The site on this bacterial CYTH domain-containing protein posed a problem of mixed chemistry. Acidic and basic side chains lay among aromatic and aliphatic ones across helix, strands and loops, so a binder had to cover nonpolar surface without stranding charges away from water. Every structure and binding effect described here was predicted by computation; none was measured.

The target sequence was: MSNIEYEAKIYDVIPADIVAKLARLGAKEIGSYNFRRYVFDTIPATPNRWVRLRSDGQHATLTVKEITAEAIDGTHEWEVEVSDLETTLEILAKIGIKPRGYQENKRQEYNLGGVQVVIDYWPKLKPYIEIEGNSAKEVINTAKLLGYAEDDLTTKNTTELYQDIGIDIEKMLELTFNSVVEDRMFT

The starting binder, a 120-residue nanobody, was: DVQLVESGGGLVQPGGSLRLSCAASGFTFSSYYMGWFRQAPGKEREFIGSIHPKGLFIFYAVSEKGRFTISRDNSKNTLYLQMNSLRPEDTAVYYCAAAKGPSYRSVEYWGQGTLVTVSS

Co-folded model of the target and the binder:
Amino acid sequence: MSNIEYEAKIYDVIPADIVAKLARLGAKEIGSYNFRRYVFDTIPATPNRWVRLRSDGQHATLTVKEITAEAIDGTHEWEVEVSDLETTLEILAKIGIKPRGYQENKRQEYNLGGVQVVIDYWPKLKPYIEIEGNSAKEVINTAKLLGYAEDDLTTKNTTELYQDIGIDIEKMLELTFNSVVEDRMFT
Amino acid sequence: DVQLVESGGGLVQPGGSLRLSCAASGFTFSSYYMGWFRQAPGKEREFIGSIHPKGLFIFYAVSEKGRFTISRDNSKNTLYLQMNSLRPEDTAVYYCAAAKGPSYRSVEYWGQGTLVTVSS
């Protein structure tokens, strides 16, 4: 079952400044991650529903994500851990589910008084932070502690941030730090 | 010592076909994504496509829709590119590449290239 989460982003930050502020505020460093993922359409392809196979280097998950007009924050997930990413990829391919894309991002994660604060790095985007808390007020207050106003917050997802700079990641095979590849035909 | 040796290039008339081969040695071929790139005179090297280590799926550049087919034979350590309906703009040096992952930034080895000329 999905949980309701209150989250917002602040785009175009200087990571070193954020790290210094988090340290002064007594935030706990949780970890740094190098994510990589394969993305797949469902069969048949359905708007706003897709499959993700993702690894952080230690653990892998297989997830169906679905955005509905009725969902709070708009996202439902069905997720399991898998013991081996490559074997899972091969299983999916053997049953006709082949990846349409491969994406990388990096994340530095902190906990500030029970609020999650992350610094996210995506190819071709400026770094941004994401604040996830137990209420909208908590998210806004945390942004203020970090030196930002409520008007600096956006609820755009990563796809929308790319759209703002003219990139359609739904049409890309690879979204990696050293390359961007446009649409491909899978066989 | 790793080697990727392309062959099958040459002169072909527009509308014709060629099959390129890439013979690989010095590494575990079946553990690598294998790919094709090309470079026309005065242009940057262009991705054509890549194939999963076990051949389970193929990524093609959009510009090559339906004219080019990538395949591999892991028993012969050989990568292939079948090119059909060739056009003068396909004239280029064609390169074989071996990569640890699906990203082209993961390319570890390049071949020396084989010239394809499409001209009447």
């Amino acid at each position: 079952m999905s949980n309701i989460e209150y989250e917002a982003k602040i785009y175009d930050v200087i990571p070193a400044d954020i790290v210094a502020k988090l340290a002064r505020l007594g935030a706990k460093e949780i970890g740094s991650y190098n994510f990589r993922r394969y993305v797949f359409d469902t069969i048949p392809a359905t708007p706003n529903r897709w499959v993700r196979l993702r690894s952080d280097g230690q653990h892998a998950t297989l997830t169906v994500k679905e955005i509905t007009a009725e969902a709070i924050d708009g996202t439902h997930e069905w997720e399991v851990e898998v013991s081996d990413l490559e074997t899972t990829l091969e299983i999916l391919a053997k049953i006709g589910i082949k990846p349409r894309g491969y994406q990388e991002n990096k994340r530095q994660e902190y906990n500030l008084g029970g609020v999650q604060v992350v610094i996210d790095y995506w190819p071709k985007l400026k770094p941004y932070i994401e604040i996830e808390g137990n209420s909208a007020k908590e998210v806004i207050n945390t942004a203020k502690l970090l030196g930002y106003a409520e008007d600096d917050l956006t609820t755009k997802n990563t796809t929308e941030l790319y759209q703002d700079i003219g990139i359609d990641i739904e049409k890309m095979l690879e979204l990696t730090f050293n390359s961007v590849v446009e649409d491909r035909m899978f066989t | 010592d790793v080697q990727l040796v392309e062959s099958g290039g040459g002169l072909v008339q527009p509308g014709g076909s060629l099959r390129l081969s890439c013979a690989a040695s010095g590494f575990t071929f079946s553990s690598y994504y294998m790919g094709w790139f090309r470079q026309a005179p005065g242009k940057e090297r262009e991705f054509i496509g890549s194939i999963h280590p076990k051949g389970l799926f193929i990524f093609y550049a959009v510009s090559e829709k339906g004219r080019f087919t990538i395949s591999r034979d892991n028993s012969k350590n050989t990568l292939y590119l079948q090119m059909n309906s060739l056009r003068p703009e396909d004239t280029a040096v064609y390169y074989c590449a071996a990569a640890k992952g699906p990203s082209y930034r993961s390319v570890e080895y390049w071949g020396q290239g084989t010239l394809v000329t499409v001209s009447s």

Residues are numbered sequentially along each chain, without an antibody numbering scheme. Each step edited the incumbent, the best design up to that point, and was compared with it.

Following F57->Y, the complex was predicted to be less stable. In the starting design, this CDR2 phenylalanine rested against target L89, K98 and P99. The added hydroxyl may have been costly to bury there, although the variant could not be placed reliably enough to show this. F57 was retained.

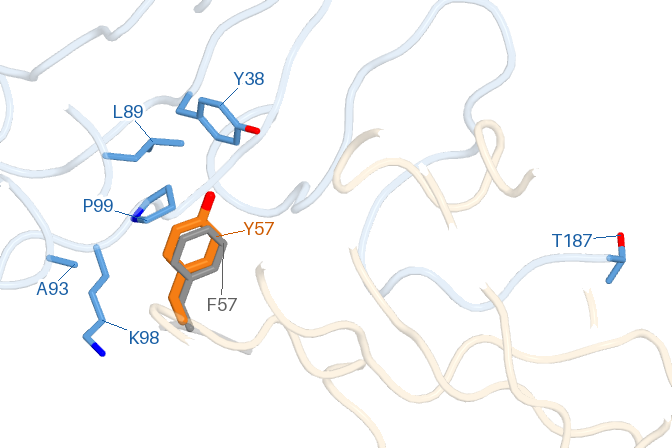
F57->Y near target L89, K98 and P99, with the old side chain in gray, the new one in orange and target residues in blue. These views use one predicted model apiece and draw its polar contacts as dashes; the text counts only contacts that most of the models share.

Variant L56->D/Y104->T was predicted to lower affinity and was set aside. Binder L56 in CDR2 had covered target E90, A93 and K94, while Y104 in CDR3 had met target V181. An aspartate near E90 could have been repelled, and threonine offered less surface, but no dependable model emerged and neither edit could be blamed alone.

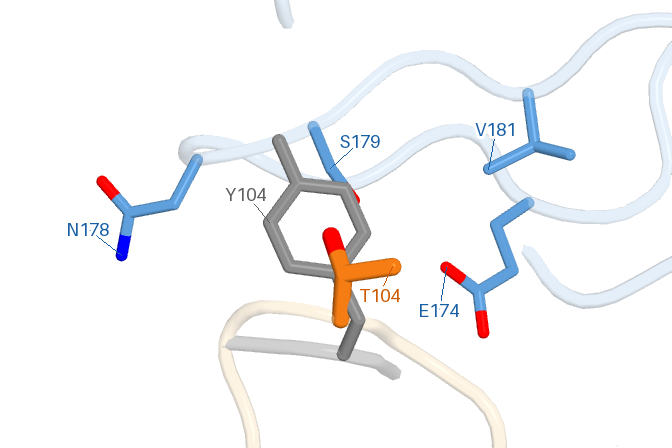
Y104->T, overlaid on the earlier pose, beside target E174, N178, S179 and V181.

The computed consequence of Y33->T/F57->L was weakened binding. Binder Y33 in CDR1 had formed a hydrogen bond with target Y38. Threonine was probably too short to keep it, and leucine lacked the flat face that F57 presented to target P99. The variant's geometry remained uncertain, and both edits were dropped.

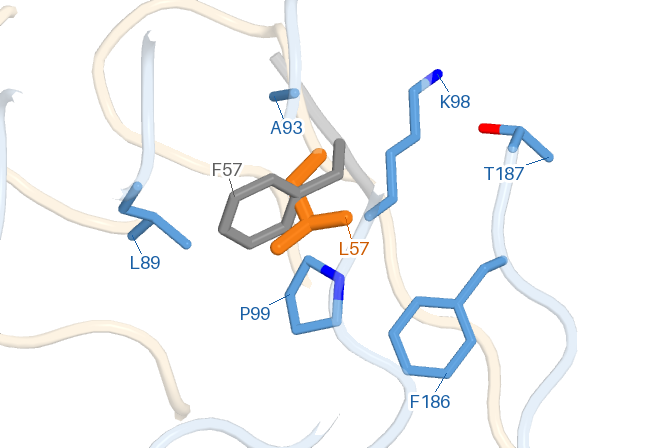
F57->L, overlaid on the earlier pose, among target L89, A93, K98 and P99.

L56->A/I58->T was predicted to weaken binding, leaving the incumbent in place. Binder I58 in CDR2 had only grazed target F186 and T187, whereas L56 lay against the target helix. Shortening the leucine plausibly sacrificed packing, but the new contacts were unresolved and the two effects were not separated.

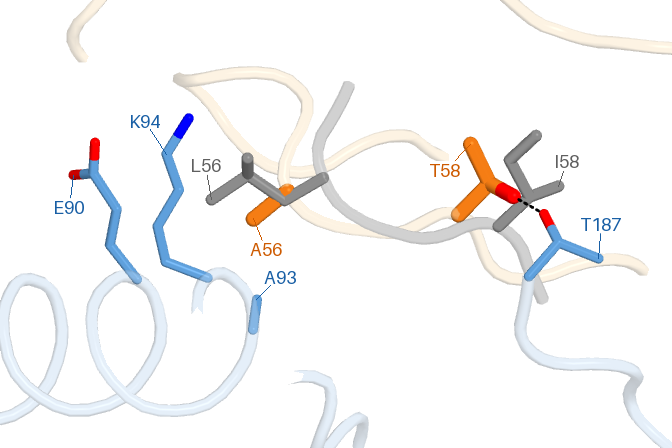
L56->A/I58->T with target E90, A93, K94 and T187.

With F59->R/P102->G, modelled binding went down, and neither edit was kept. Binder F59 in CDR2 had contacted target P99, L173 and F186, and binder P102 in CDR3 had leaned on target Y38 and Y102. No trustworthy arrangement was found, but a charge in a nonpolar patch and the loss of the proline ring could each have contributed.

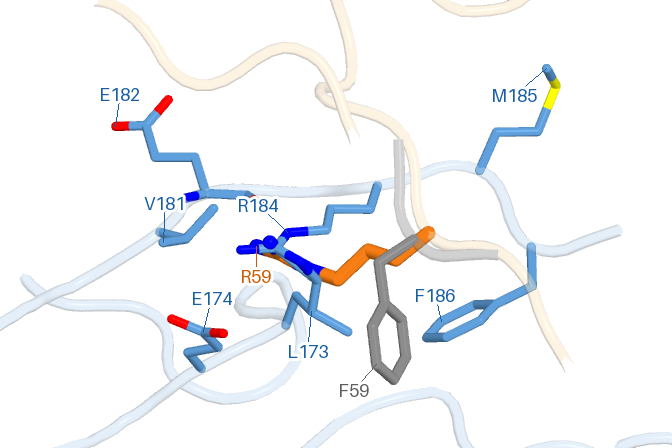
F59->R, overlaid on the earlier pose, near target L173, E174, V181 and F186.

P102->N was flagged by the prediction as probably looser than the incumbent, so proline stayed. The asparagine could not be located with confidence. By inference, a polar amide was a poor substitute for a rigid, nonpolar ring against target Y38 and Y102.

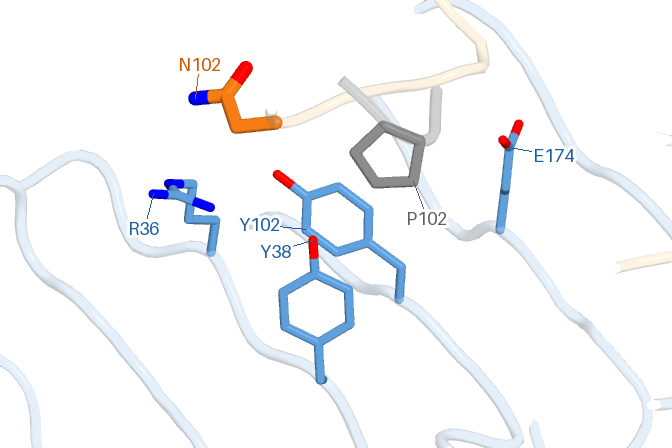
P102->N, overlaid on the earlier pose, with target R36, Y38, Y102 and E174.

After R105->S, the modelled complex was more stable, and this variant became the incumbent. The CDR3 serine touched target N178, as arginine had, while binder framework residue F47 lost its contact with target R184. These contacts did not explain the gain, though a short side chain may have been easier to accommodate.

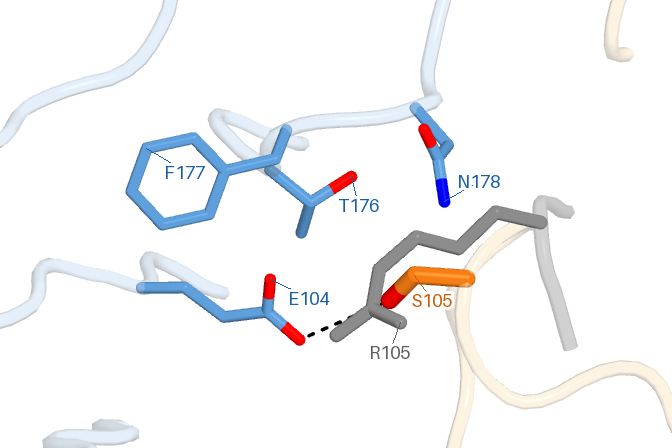
R105->S beside target E104, T176, F177 and N178.

Variant Y104->W was predicted to leave affinity about the same, and the incumbent stood. Binder Y104 now made a backbone hydrogen bond to target E174 and lay against target S179. Tryptophan kept the bond but lost the S179 contact, suggesting that the backbone mattered more here than ring size.

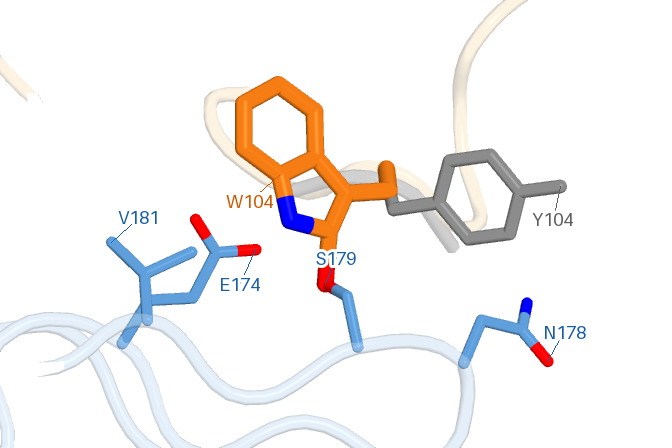
Y104->W beside target E174, N178, S179 and V181.

The expected consequence of F57->D was greatly weakened binding, and the edit was discarded. No credible bound arrangement was obtained. Although target K98 offered a possible charge partner, that apparently could not repay the loss of the ring against target L89 and P99.

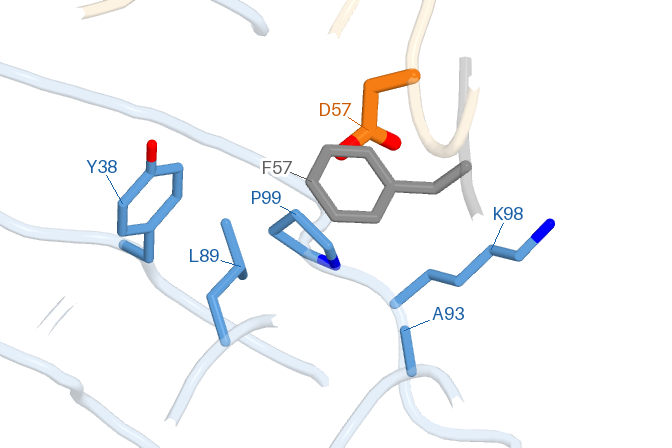
F57->D among target Y38, L89, A93, K98 and P99.

H52->A sharply weakened predicted binding and was not retained. This CDR2 histidine had hydrogen-bonded to target E86 in the starting design and rested on target E90 in the incumbent. Alanine may have left a gap against the helix or deprived the loop of support; its placement was too uncertain to say which.

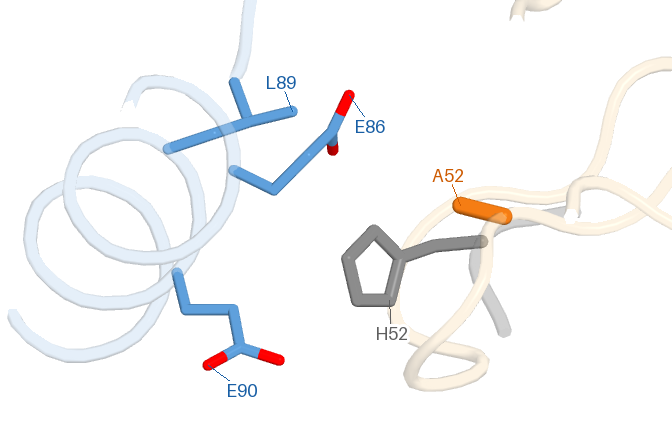
H52->A facing target E86, L89 and E90.

With F57->R, computed binding fell steeply, and phenylalanine again remained. Arginine would have brought a flexible cation close to target K98, though no reliable structure confirmed this. Taken with the other replacements, the result suggested that target L89, K98 and P99 favored a plain aromatic ring.

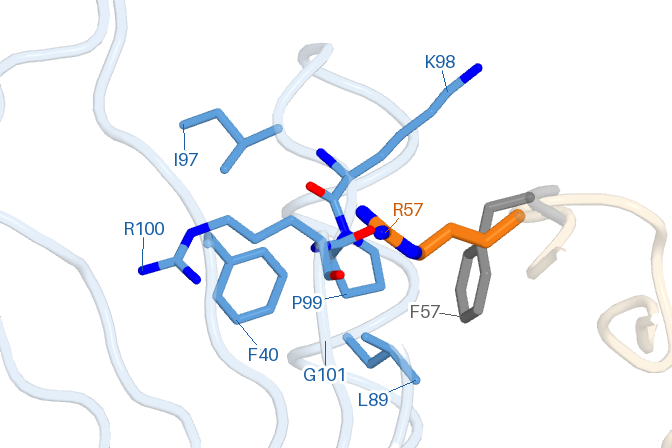
F57->R, overlaid on the earlier pose, near target F40, L89, K98 and P99.

L56->Y was flagged as probably much looser than the incumbent in the prediction and was dropped. Its new contacts could not be assigned. Leucine had fitted over target A93 between E90 and K94, where a long, rigid phenol may have been too bulky.

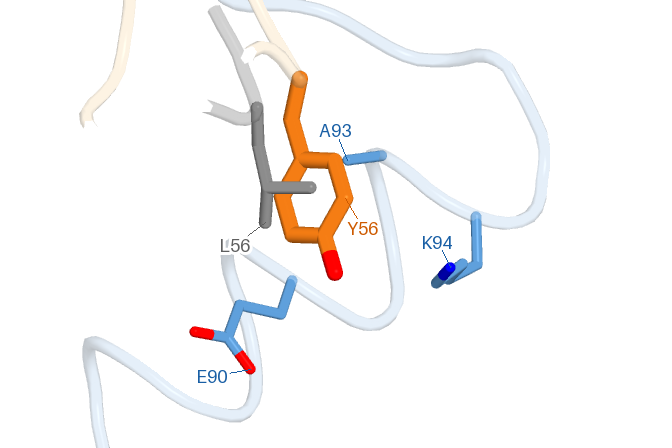
L56->Y against target E90, A93 and K94.

Following P102->L, the complex was expected to be less stable, and the incumbent was unchanged. Leucine preserved nonpolar character but yielded no well-defined complex. Since asparagine had also fared worse, the fit against target Y38 and Y102 probably depended on proline's compact shape or its restraint of the backbone.

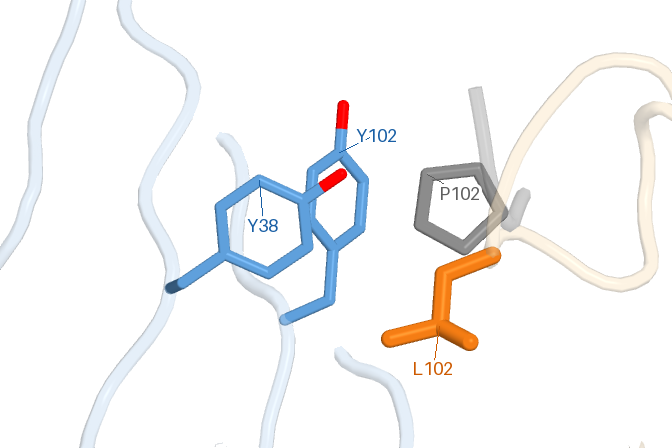
P102->L against target Y38 and Y102.

Variant L56->T was predicted to be strongly affinity-lowering and was rejected. Threonine is shorter, more polar and branched nearer the backbone, so it probably could not reproduce leucine's coverage of target E90, A93 and K94. No secure model was available to check that reading.

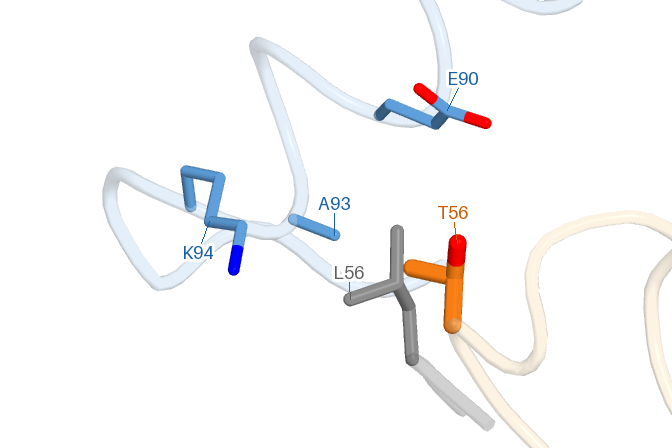
L56->T against target E90, A93 and K94.

The computed consequence of F59->W/Y104->V was greatly strengthened binding, and both edits entered the incumbent. Binder F59 had been touching target P99, G101 and L173. Tryptophan kept these contacts, reached target Y38 and Y102, and hydrogen-bonded to the backbone of target P99, presumably through the indole NH that phenylalanine lacks. Binder V104 preserved the backbone bond to target E174 and met target V181 in place of S179, while binder S103 gained a hydrogen bond to S179. The larger ring offered a plausible explanation, but this step did not isolate it from the valine.

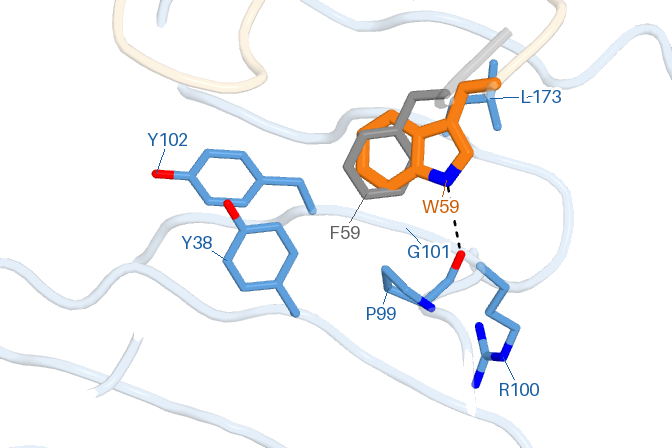
F59->W among target Y38, P99, R100, G101, Y102 and L173.

Y33->F/S103->N markedly weakened modelled binding and was not carried forward. Without its hydroxyl, binder residue 33 lost the hydrogen bond to target Y38 and scarcely reached it. In CDR3, asparagine lay against target Y102 and E174 but lacked serine's hydrogen bonds to target E174 and S179. Binder S63 also parted from target R184. Both hydroxyls may have mattered, although their shares were unknown.

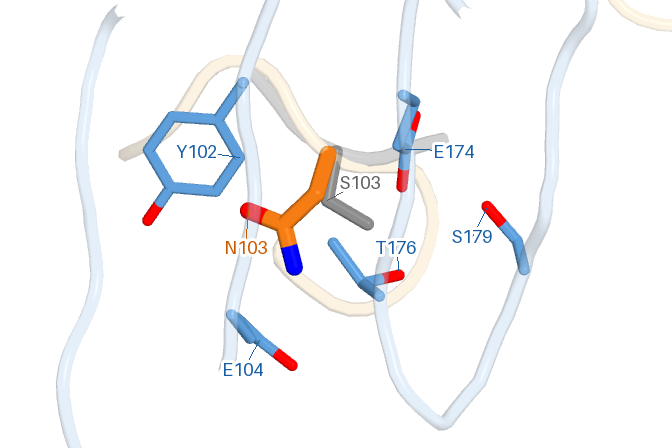
S103->N near target Y102, E104, E174, T176 and S179.

With G101->I, predicted binding went up, giving a new incumbent. This CDR3 glycine had made no consistent contact, whereas isoleucine settled against target Y102, probably burying more of its ring. Elsewhere, binder H52 gained contact with target E90, and binder W59 exchanged target Y38 for R100. The hydrogen bond to target S179 passed from binder S103 to S105, so the benefit may not have been wholly local.

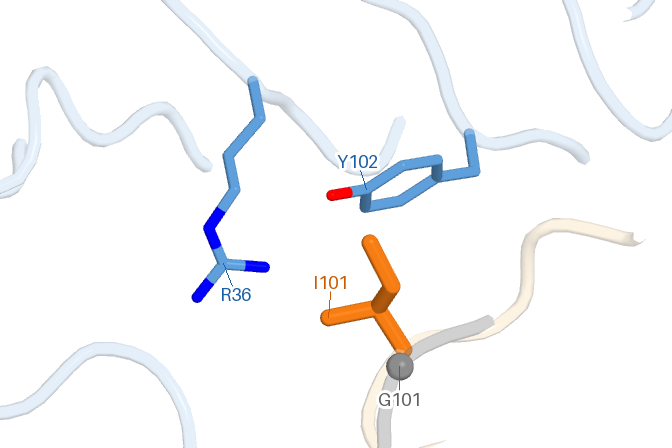
G101->I beside target R36 and Y102.

W59->F/P102->D was flagged by the prediction as probably far looser than the incumbent and was discarded. Phenylalanine kept contact with target P99, G101 and Y102 but lost R100, L173 and the backbone hydrogen bond. Aspartate gave up proline's contacts with target Y38 and Y102 and merely brushed target R36. The nanobody shifted, bringing its Y33, F37 and F47 onto target F177, while its F47, H52 and L56 left target V181, E90 and K94, respectively. The paired edits appeared to have unseated the wider interface.

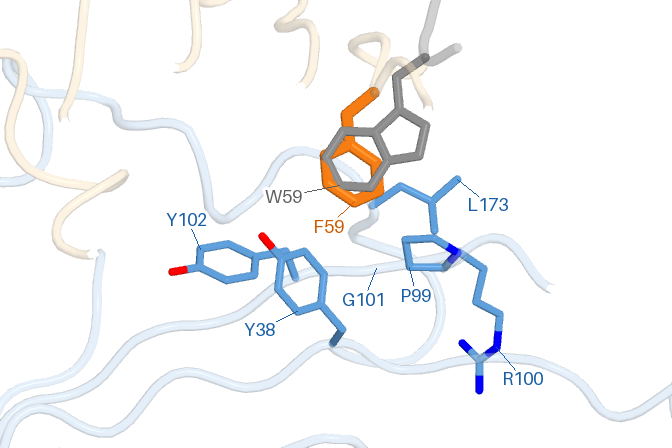
W59->F among target Y38, P99, R100, G101, Y102 and L173.

The best design overall carried F59->W/G101->I/Y104->V/R105->S. It was predicted to bind far better than the start, with a confidently modelled interface.

Its sequence was: DVQLVESGGGLVQPGGSLRLSCAASGFTFSSYYMGWFRQAPGKEREFIGSIHPKGLFIWYAVSEKGRFTISRDNSKNTLYLQMNSLRPEDTAVYYCAAAKIPSVSSVEYWGQGTLVTVSS

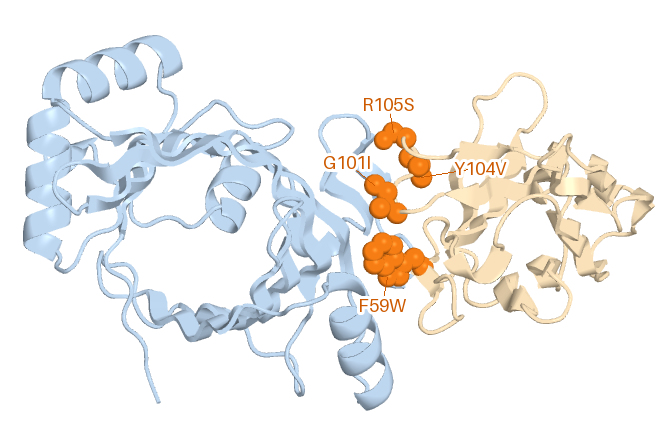
The whole final complex, with the target in pale blue, the binder in pale orange and side chains that differ from the start as orange spheres.

The predictions favored a binder whose CDR2 matched the target closely in shape. Against the helix, this meant H52 beside target E90 and a leucine at 56 across target E90, A93 and K94; binder K54 added a salt bridge to E90 but was never varied. Position 57 preferred an unsubstituted phenyl ring, and the best designs had tryptophan at 59, spanning target P99 to Y102 and bonding to the backbone.

In CDR3, the predictions favored isoleucine at 101 and proline at 102 against the target's tyrosine patch, followed by small polar residues at 103 and 105 near target E174 and S179. Position 104 kept its backbone bond with tyrosine, tryptophan or valine. Support for the hydroxyls of binder Y33 and S103 came only from their joint replacement. The changes to avoid were charges at binder positions 56, 57, 59 and 102, removal of the H52 ring, and any assumption that one hydrophobic side chain could stand in for another at L56, F57 or P102.